Editing a minibinder against a MarR family regulator

The target is a DNA-binding MarR family transcriptional regulator from Breznakia.

Target sequence: MSDGNRVHKLRRLMYRFKNVRRPEKGKDHMRMHDMMMLVGIQKVGNGEAVKMSQLSSYFKITAPAVSQIMRKLENQGYIERIIRDEDRRSVYVKVSDKAIKEIKMIQAHMDKTLIDMIDYLGEEDTDELIRLLDKVLDYMDKQEGVRKC

Starting binder sequence: PPSIDDYAADMYRAVLRFLARLRRNIDKALGDDPGEKRRFRRLLRKFLRAFDRPFGGDAERYFLRA

A model of the two together, with the target as the first chain:
């Protein structure tokens, strides 16, 4: 198993847990949940503006929840709303250049941190940690009230 | 504009809360294998030390107090 694969697994495990937590209040910089939403918007749109309805389907959350999240991200300057003349009934959103820059910075820092941890733990201990984290997270998911994303 | 240190601090706090919740579930999730429980706790401490180095070493103390 390559170190890139281990980094990917660790990152997914960390995000898996964050998806069941409520957002922190009073912060004016990008949160991990917000970063995950923005990365998802980029993926769905392949760099282009996307309909809000596509995001509801992709994230498997309600349209009001998407609208609430998009308002928050817009207020932080992380998305831009786009009006299209040919489809005025739909709201389109695009990830801003500010958000793209911040996401790249956070991802580079996170990847470096995870590589350093793999080097410190060693490959065998890292693989065992990943296996045991999976096991405990699977248990927690079964306990009702822990949501998958 | 927020610095990388601000994002790192938020990630650090999120990881600490995550580990506290994991610790509360170790016995139930791994309870049939005492060796796995000891190994997981050892690995979590090792992980905490690797992750905590940039933040001044508070993670292990937090984990033990919770």
């Amino acid at each position: 198993m390559s170190d890139g694969n281990r980094v990917h697994k660790l990152r997914r495990l960390m995000y898996r847990f964050k998806n069941v937590r409520r957002p922190e209040k009073g912060k004016d910089h990008m949160r991990m949940h917000d970063m995950m939403m923005l990365v998802g918007i980029q993926k769905v749109g392949n760099g282009e503006a996307v309909k809000m309805s596509q995001l509801s389907s992709y994230f498997k959350i309600t349209a009001p929840a998407v609208s609430q999240i998009m308002r928050k991200l817009e207020n932080q300057g992380y998305i831009e709303r786009i009006i299209r003349d040919e489809d005025r009934r739909s709201v389109y959103v695009k990830v801003s250049d500010k958000a793209i820059k911040e996401i790249k910075m956070i991802q580079a820092h996170m990847d470096k941190t995870l590589i350093d941890m793999i080097d410190y733990l060693g490959e065998e201990d890292t693989d065992e940690l990943i296996r045991l984290l999976d096991k405990v997270l699977d248990y927690m998911d079964k306990q009702e009230g822990v949501r998958k994303c | 504009p927020p610095s990388i240190d601000d994002y790192a601090a938020d990630m650090y706090r999120a990881v600490l809360r995550f580990l506290a919740r994991l610790r509360r579930n170790i016995d139930k999730a791994l309870g049939d294998d005492p060796g796995e429980k000891r190994r997981f706790r050892r690995l979590l401490r090792k992980f905490l030390r690797a992750f905590d180095r940039p933040f001044g070493g508070d993670a292990e103390r937090y984990f033990l107090r919770a």

All structures and binding effects here are computed, not measured, and may be mistaken.

1. Which binds the target more strongly, the starting design or its Ile26Ala variant? Prediction: the variant appears stronger. In the binder's first helix, Ile26 has no lasting contact with the target, while Ala26 just grazes target Val136. Binder Arg21 also comes to rest against target Met140, so removing bulk may let the helix settle better. The edit is kept.

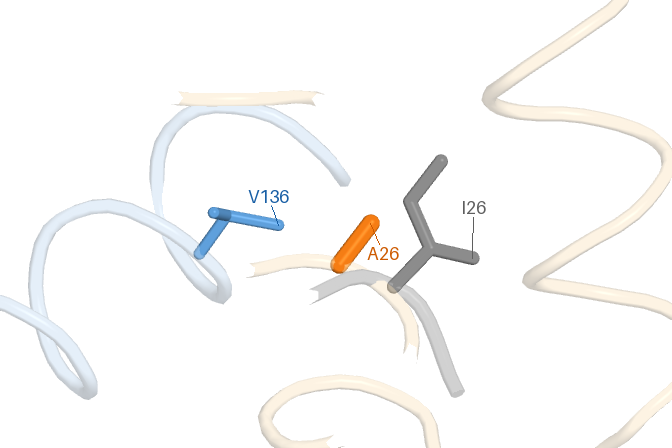
Ile26Ala beside target Val136, with the old side chain in gray, the new one in orange and the target in blue. In every panel, a dashed line is a polar contact in that particular model; the text follows the consensus of the predictions, so the two can differ.

2. Does Asp6Asn/Asn25Asp/Ala29His bind more tightly or more loosely than the best design so far? Prediction: far more loosely. Beforehand, in the first helix, Asp6 brushes target His29, Asn25 lies against target Met140, and Ala29 fits against target Val136 and Tyr139. The variant cannot be placed reliably on the target. A new charge or a larger ring may suit this nonpolar patch poorly, but the effects cannot be separated. All three edits are dropped.

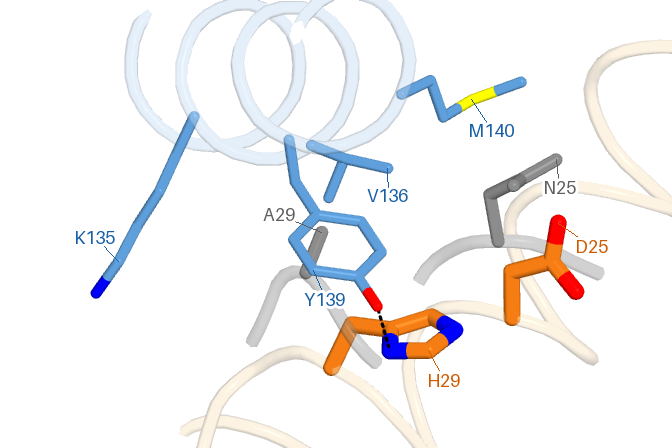
Ala29His and Asn25Asp with target Lys135, Val136, Tyr139 and Met140.

3. What is the verdict on Phe18Ser: tighter, looser or the same? Prediction: tighter. Both side chains touch target Phe17 from the first helix. With serine, binder Leu22 also reaches that ring as binder Arg21 leaves it. Binder Tyr7 gains target Arg31, while binder Phe51 loses target Thr113. The smaller residue perhaps relieves crowding around target Phe17, and it is carried forward.

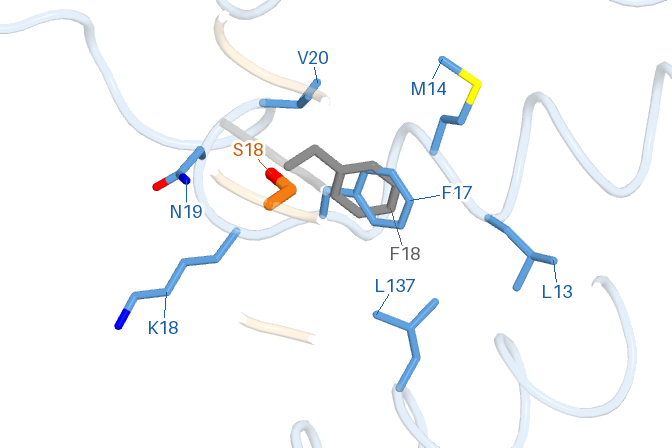
Phe18Ser among target Met14, Phe17, Lys18, Asn19 and Leu137.

4. Is Glu36Tyr/Lys46Tyr/Phe47Leu a favorable change for binding? Prediction: no, highly unfavorable. In the binder's second helix, Glu36 forms salt bridges with target Arg131 and Lys135. Binder Lys46 pairs with target Asp125 and hydrogen-bonds to the backbone of target Leu121, while binder Phe47 covers target Met117 and Leu129. No dependable complex emerges for the variant. Tyrosines cannot replace those charge pairs and leucine fills less space, any of which could contribute. The edits are discarded.

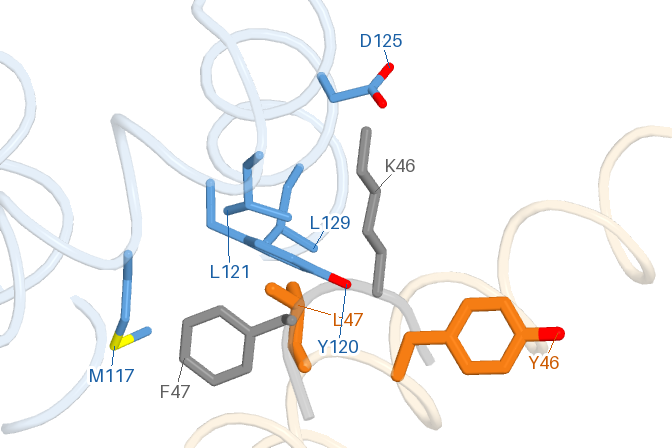
Lys46Tyr and Phe47Leu, overlaid on the earlier design, with target Met117, Tyr120, Leu121, Asp125 and Leu129.

5. Which direction does binding move with Arg21Glu? Prediction: nowhere; it stays roughly flat. In the first helix, Arg21 pairs with target Glu144 but sits near the positive target Lys18. Glu21 escapes that repulsion only to face a like charge in Glu144, and both residues touch target Met140. The charge effects may offset each other, and new contacts with target Asn19 and Val20 bring no evident benefit. Arginine stays for the next round.

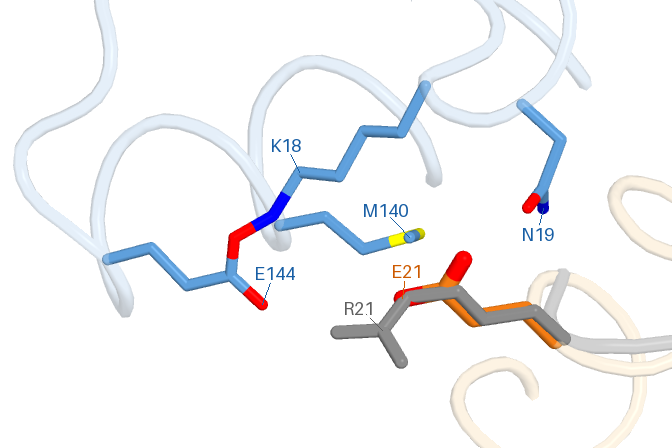
Arg21Glu with target Lys18, Asn19, Met140 and Glu144.

6. Is Asp6Ala/Phe51Leu/Pro54Glu expected to strengthen or weaken binding? Prediction: it strengthens it. Ala6, in the first helix, meets target His29, where aspartate has no steady hold. In the second helix, Leu51 preserves phenylalanine's contact with target Met117. Unlike proline, Glu54 reaches target Thr113 and Met117, despite the like charge of target Asp116 nearby, and binder Phe55 also gains Thr113. Removing proline may improve the helix, though no single edit can be credited. All three are kept.

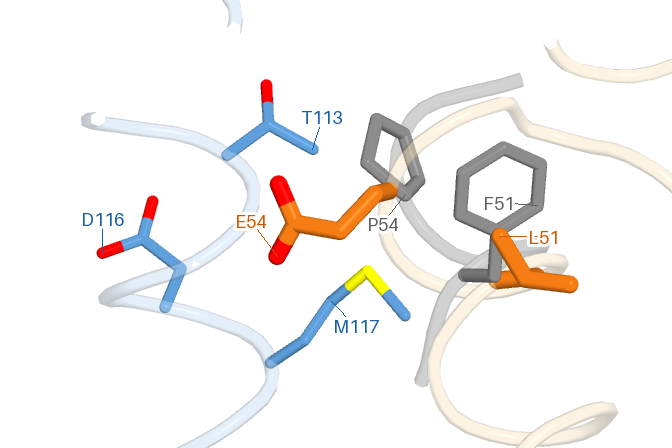
Pro54Glu and Phe51Leu with target Thr113, Asp116 and Met117.

7. Set Leu22Tyr/Asn25Glu/Glu36Leu against the best design so far: which binds more strongly? Prediction: the existing design, by a wide margin. Binder Leu22 nestles among target Phe17, Val136, Leu137 and Met140, with binder Asn25 also on Met140. The variant has no trustworthy bound arrangement. Plausibly, tyrosine crowds the hydrophobic cluster, glutamate brings unwelcome charge beside it, or Leu36 costs too much by giving up the salt bridges to target Arg131 and Lys135. None is retained.

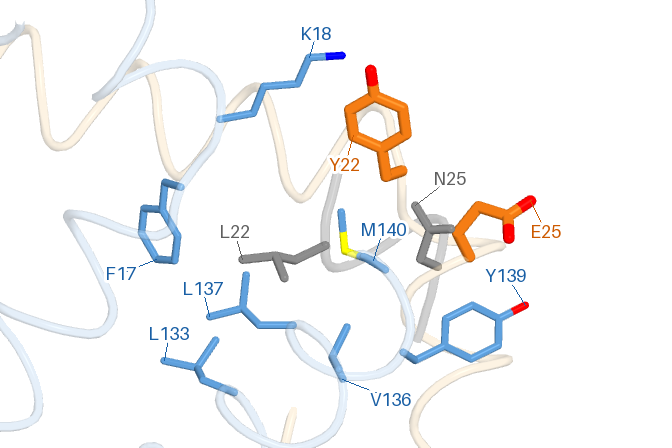
Leu22Tyr and Asn25Glu, overlaid on the earlier design, near target Phe17, Val136, Leu137, Tyr139 and Met140.

8. Does Ala20Ile hold the target more tightly or more loosely? Prediction: neither; it binds about as well. Neither side chain at this first-helix position engages the target, so the added hydrophobic surface presumably goes unused. Binder Glu54 picks up a contact with target Asp116, to little apparent effect. Alanine stays.

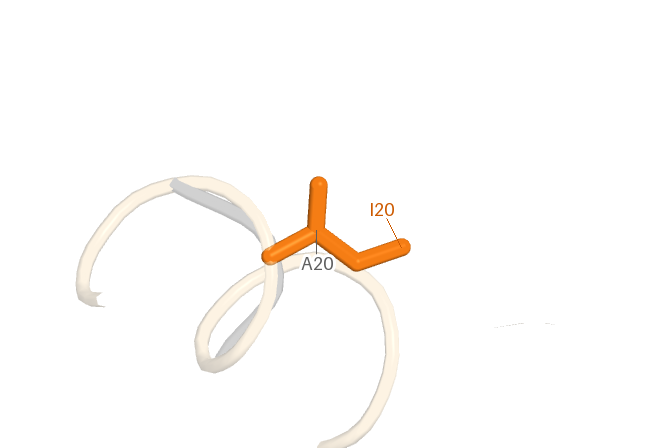
Ala20Ile, with no target residue close enough to draw.

9. Tighter, looser or the same with Arg49Lys? Prediction: about the same. Both residues lean on target Tyr120 from the second helix. Each offers a long chain with a positive tip, which probably serves equally well beside an aromatic ring. Arginine is retained.

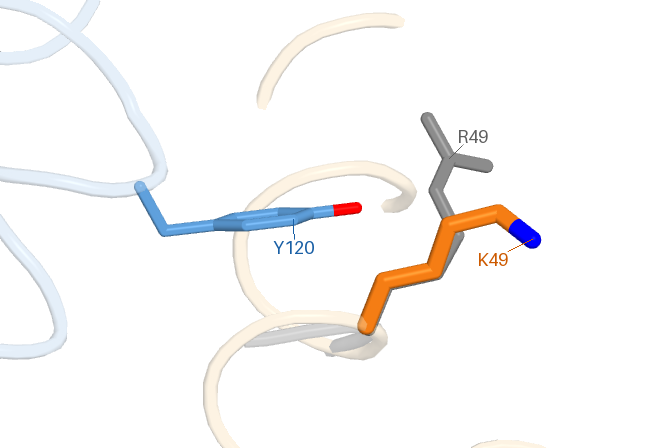
Arg49Lys beside target Tyr120.

10. Would you call Leu43Phe favorable for binding? Prediction: no, strongly unfavorable. From the second helix, Leu43 fits against target Asp125, Glu128 and Leu129, whereas the phenylalanine variant finds no convincing placement. Here a single edit is responsible. Since both residues are hydrophobic, shape is the likely issue: a broad, rigid ring may hold the helices apart. Leucine stays.

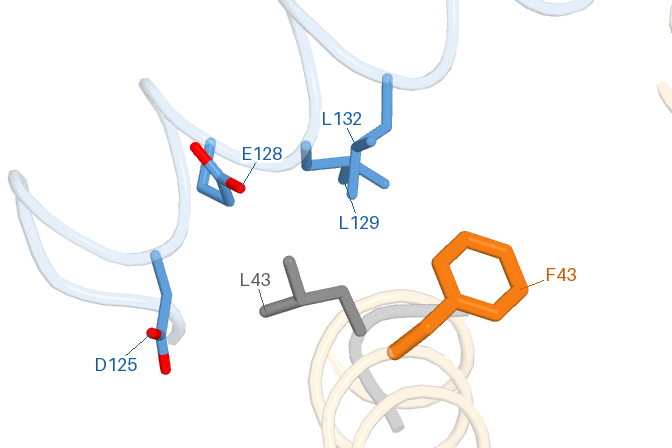
Leu43Phe, overlaid on the earlier design, with target Asp125, Glu128, Leu129 and Leu132.

11. Which way does binding move with Met11Val/Ala14Ile/Arg21Glu? Prediction: upward. All three lie in the first helix. Val11 keeps target Met32 and trades target Met14 and Val20 for Met110. Ile14 keeps target Asn19 and Met32 but loses Val20. Glu21 now forms a salt bridge with target Lys18, replacing arginine's bridge to target Glu144. Because Arg21Glu alone is neutral in round 5, the gain probably needs one or both branched residues, perhaps together with the new charge pair. All three are carried forward.

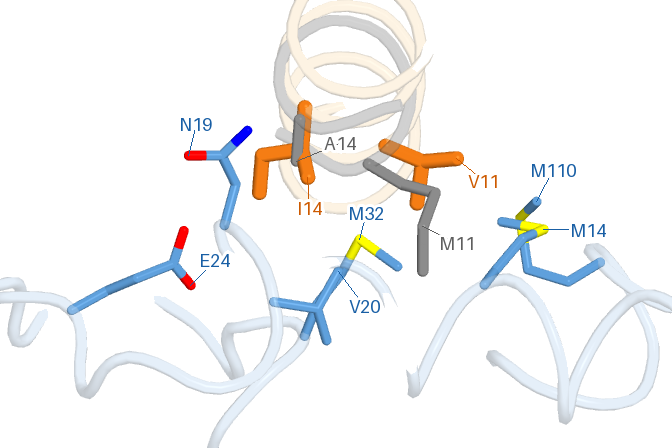
Ala14Ile and Met11Val with target Met14, Asn19, Val20, Met32 and Met110.

12. Should we expect Pro1Ser to strengthen or weaken binding? Prediction: neither; binding stays about level. At the binder's N-terminus, proline makes no lasting contact and serine only skims target Met105. This end seems too peripheral to matter much, and the edit is left out.

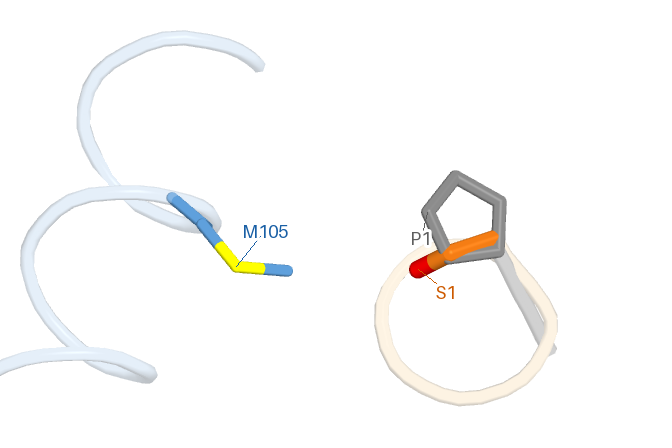
Pro1Ser near target Met105.

13. Which binds more strongly, Asp10Asn or the best design so far? Prediction: they look equivalent. In the first helix, Asp10 hydrogen-bonds to target His29 and forms a salt bridge with target Arg31. Neutral Asn10 still touches Arg31 and instead hydrogen-bonds to the backbone of target Met32. One set of polar contacts seems to substitute for the other. Aspartate remains.

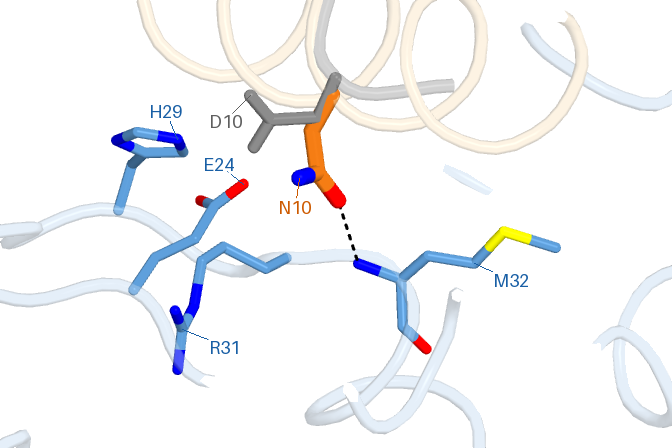
Asp10Asn with target Glu24, His29, Arg31 and Met32.

14. Does the Leu22Phe variant bind more tightly or more loosely? Prediction: more loosely. Phe22 keeps leucine's contacts with target Phe17, Leu137 and Met140 but loses target Val136. Along the same first helix, binder Arg17 parts from target Asn19, and new contacts with target Val20 and Tyr139 do not appear to compensate. An aromatic ring seems to fit this cluster less well than leucine, consistent with the tyrosine variant in round 7. The edit is dropped.

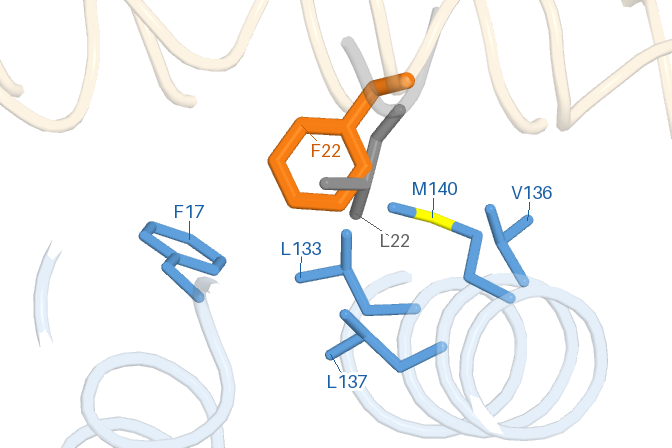
Leu22Phe among target Phe17, Leu133, Val136, Leu137 and Met140.

15. What is your verdict on Val15Tyr/Leu30Met/Ala50Met: tighter, looser or the same? Prediction: much looser. In the first helix, Tyr15 presses on target Met14, which valine only brushes, and Met30 keeps target Lys135 but exchanges target Val136 for Leu132. In the second, Met50 adds target Asp116 to alanine's partners, target Met117 and Tyr120. Meanwhile binder Val11 loses target Met32 and Met110, and binder Ile14 loses target Asn19. Added bulk may displace the first helix, though the responsible edit is unknown. None is kept.

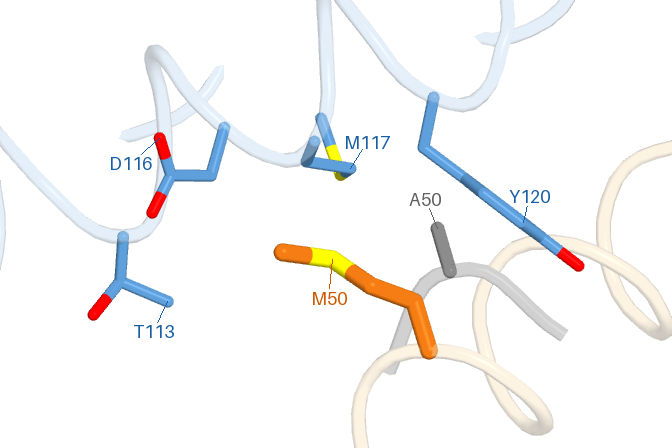
Ala50Met with target Thr113, Asp116, Met117 and Tyr120.

16. Is Ala8Ser/Arg13Glu/Ile14Val favorable for binding? Prediction: neutral, neither helpful nor harmful. In the first helix, Ser8 gains a hydrogen bond to target His109 where alanine has no steady partner, and position 13 stays unengaged with either charge. Val14 keeps isoleucine's contacts with target Asn19 and Met32 and adds target Val20. The contacts do not explain why these additions bring no gain. The edits are not adopted.

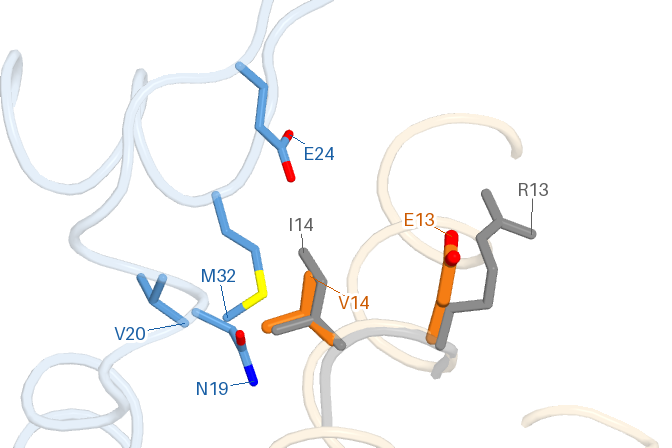
Ile14Val and Arg13Glu with target Asn19, Val20, Glu24 and Met32.

The best design overall comes from round 11 and carries Asp6Ala/Met11Val/Ala14Ile/Phe18Ser/Arg21Glu/Ile26Ala/Phe51Leu/Pro54Glu. It is predicted to bind far better than the starting design, with a confidently modelled interface.

Final binder sequence: PPSIDAYAADVYRIVLRSLAELRRNADKALGDDPGEKRRFRRLLRKFLRALDREFGGDAERYFLRA

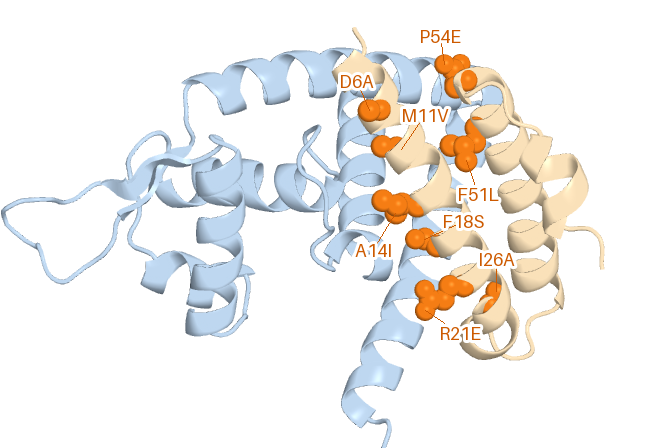
The whole final complex, with the target in pale blue, the binder in pale orange and side chains that differ from the start as orange spheres.

What, then, does this target want? The predictions favor two helices with closely fitted hydrophobic side chains. Binder Leu22, against target Phe17, Val136, Leu137 and Met140, and binder Leu43, against target Leu129, are both preferred over phenylalanine. Binder Tyr7, Phe40 and Phe47 supply aromatic packing, though none is tested alone. Small residues are favored at binder positions 18 and 26, with Ser18 hydrogen-bonding to target Asn19 in the final model.

Around this core, the favored design matches charges: binder Asp10, Glu21 and Glu36 face target Arg31, Lys18 and the Arg131 and Lys135 pair, respectively, while binder Arg39, Arg42 and Lys46 face target Glu128 and Asp125. Binder Val11, Ile14 and Glu21 are supported only as a group, as are Ala6, Leu51 and Glu54. The substitutions tried at binder positions 1, 10, 20 and 49 change little. The predictions argue against aromatic rings at binder positions 22 and 43 and, less certainly because those edits come in groups, against removing the charges at 36 and 46, placing an acid at 25, or putting larger or longer side chains at 15, 29, 30 and 50.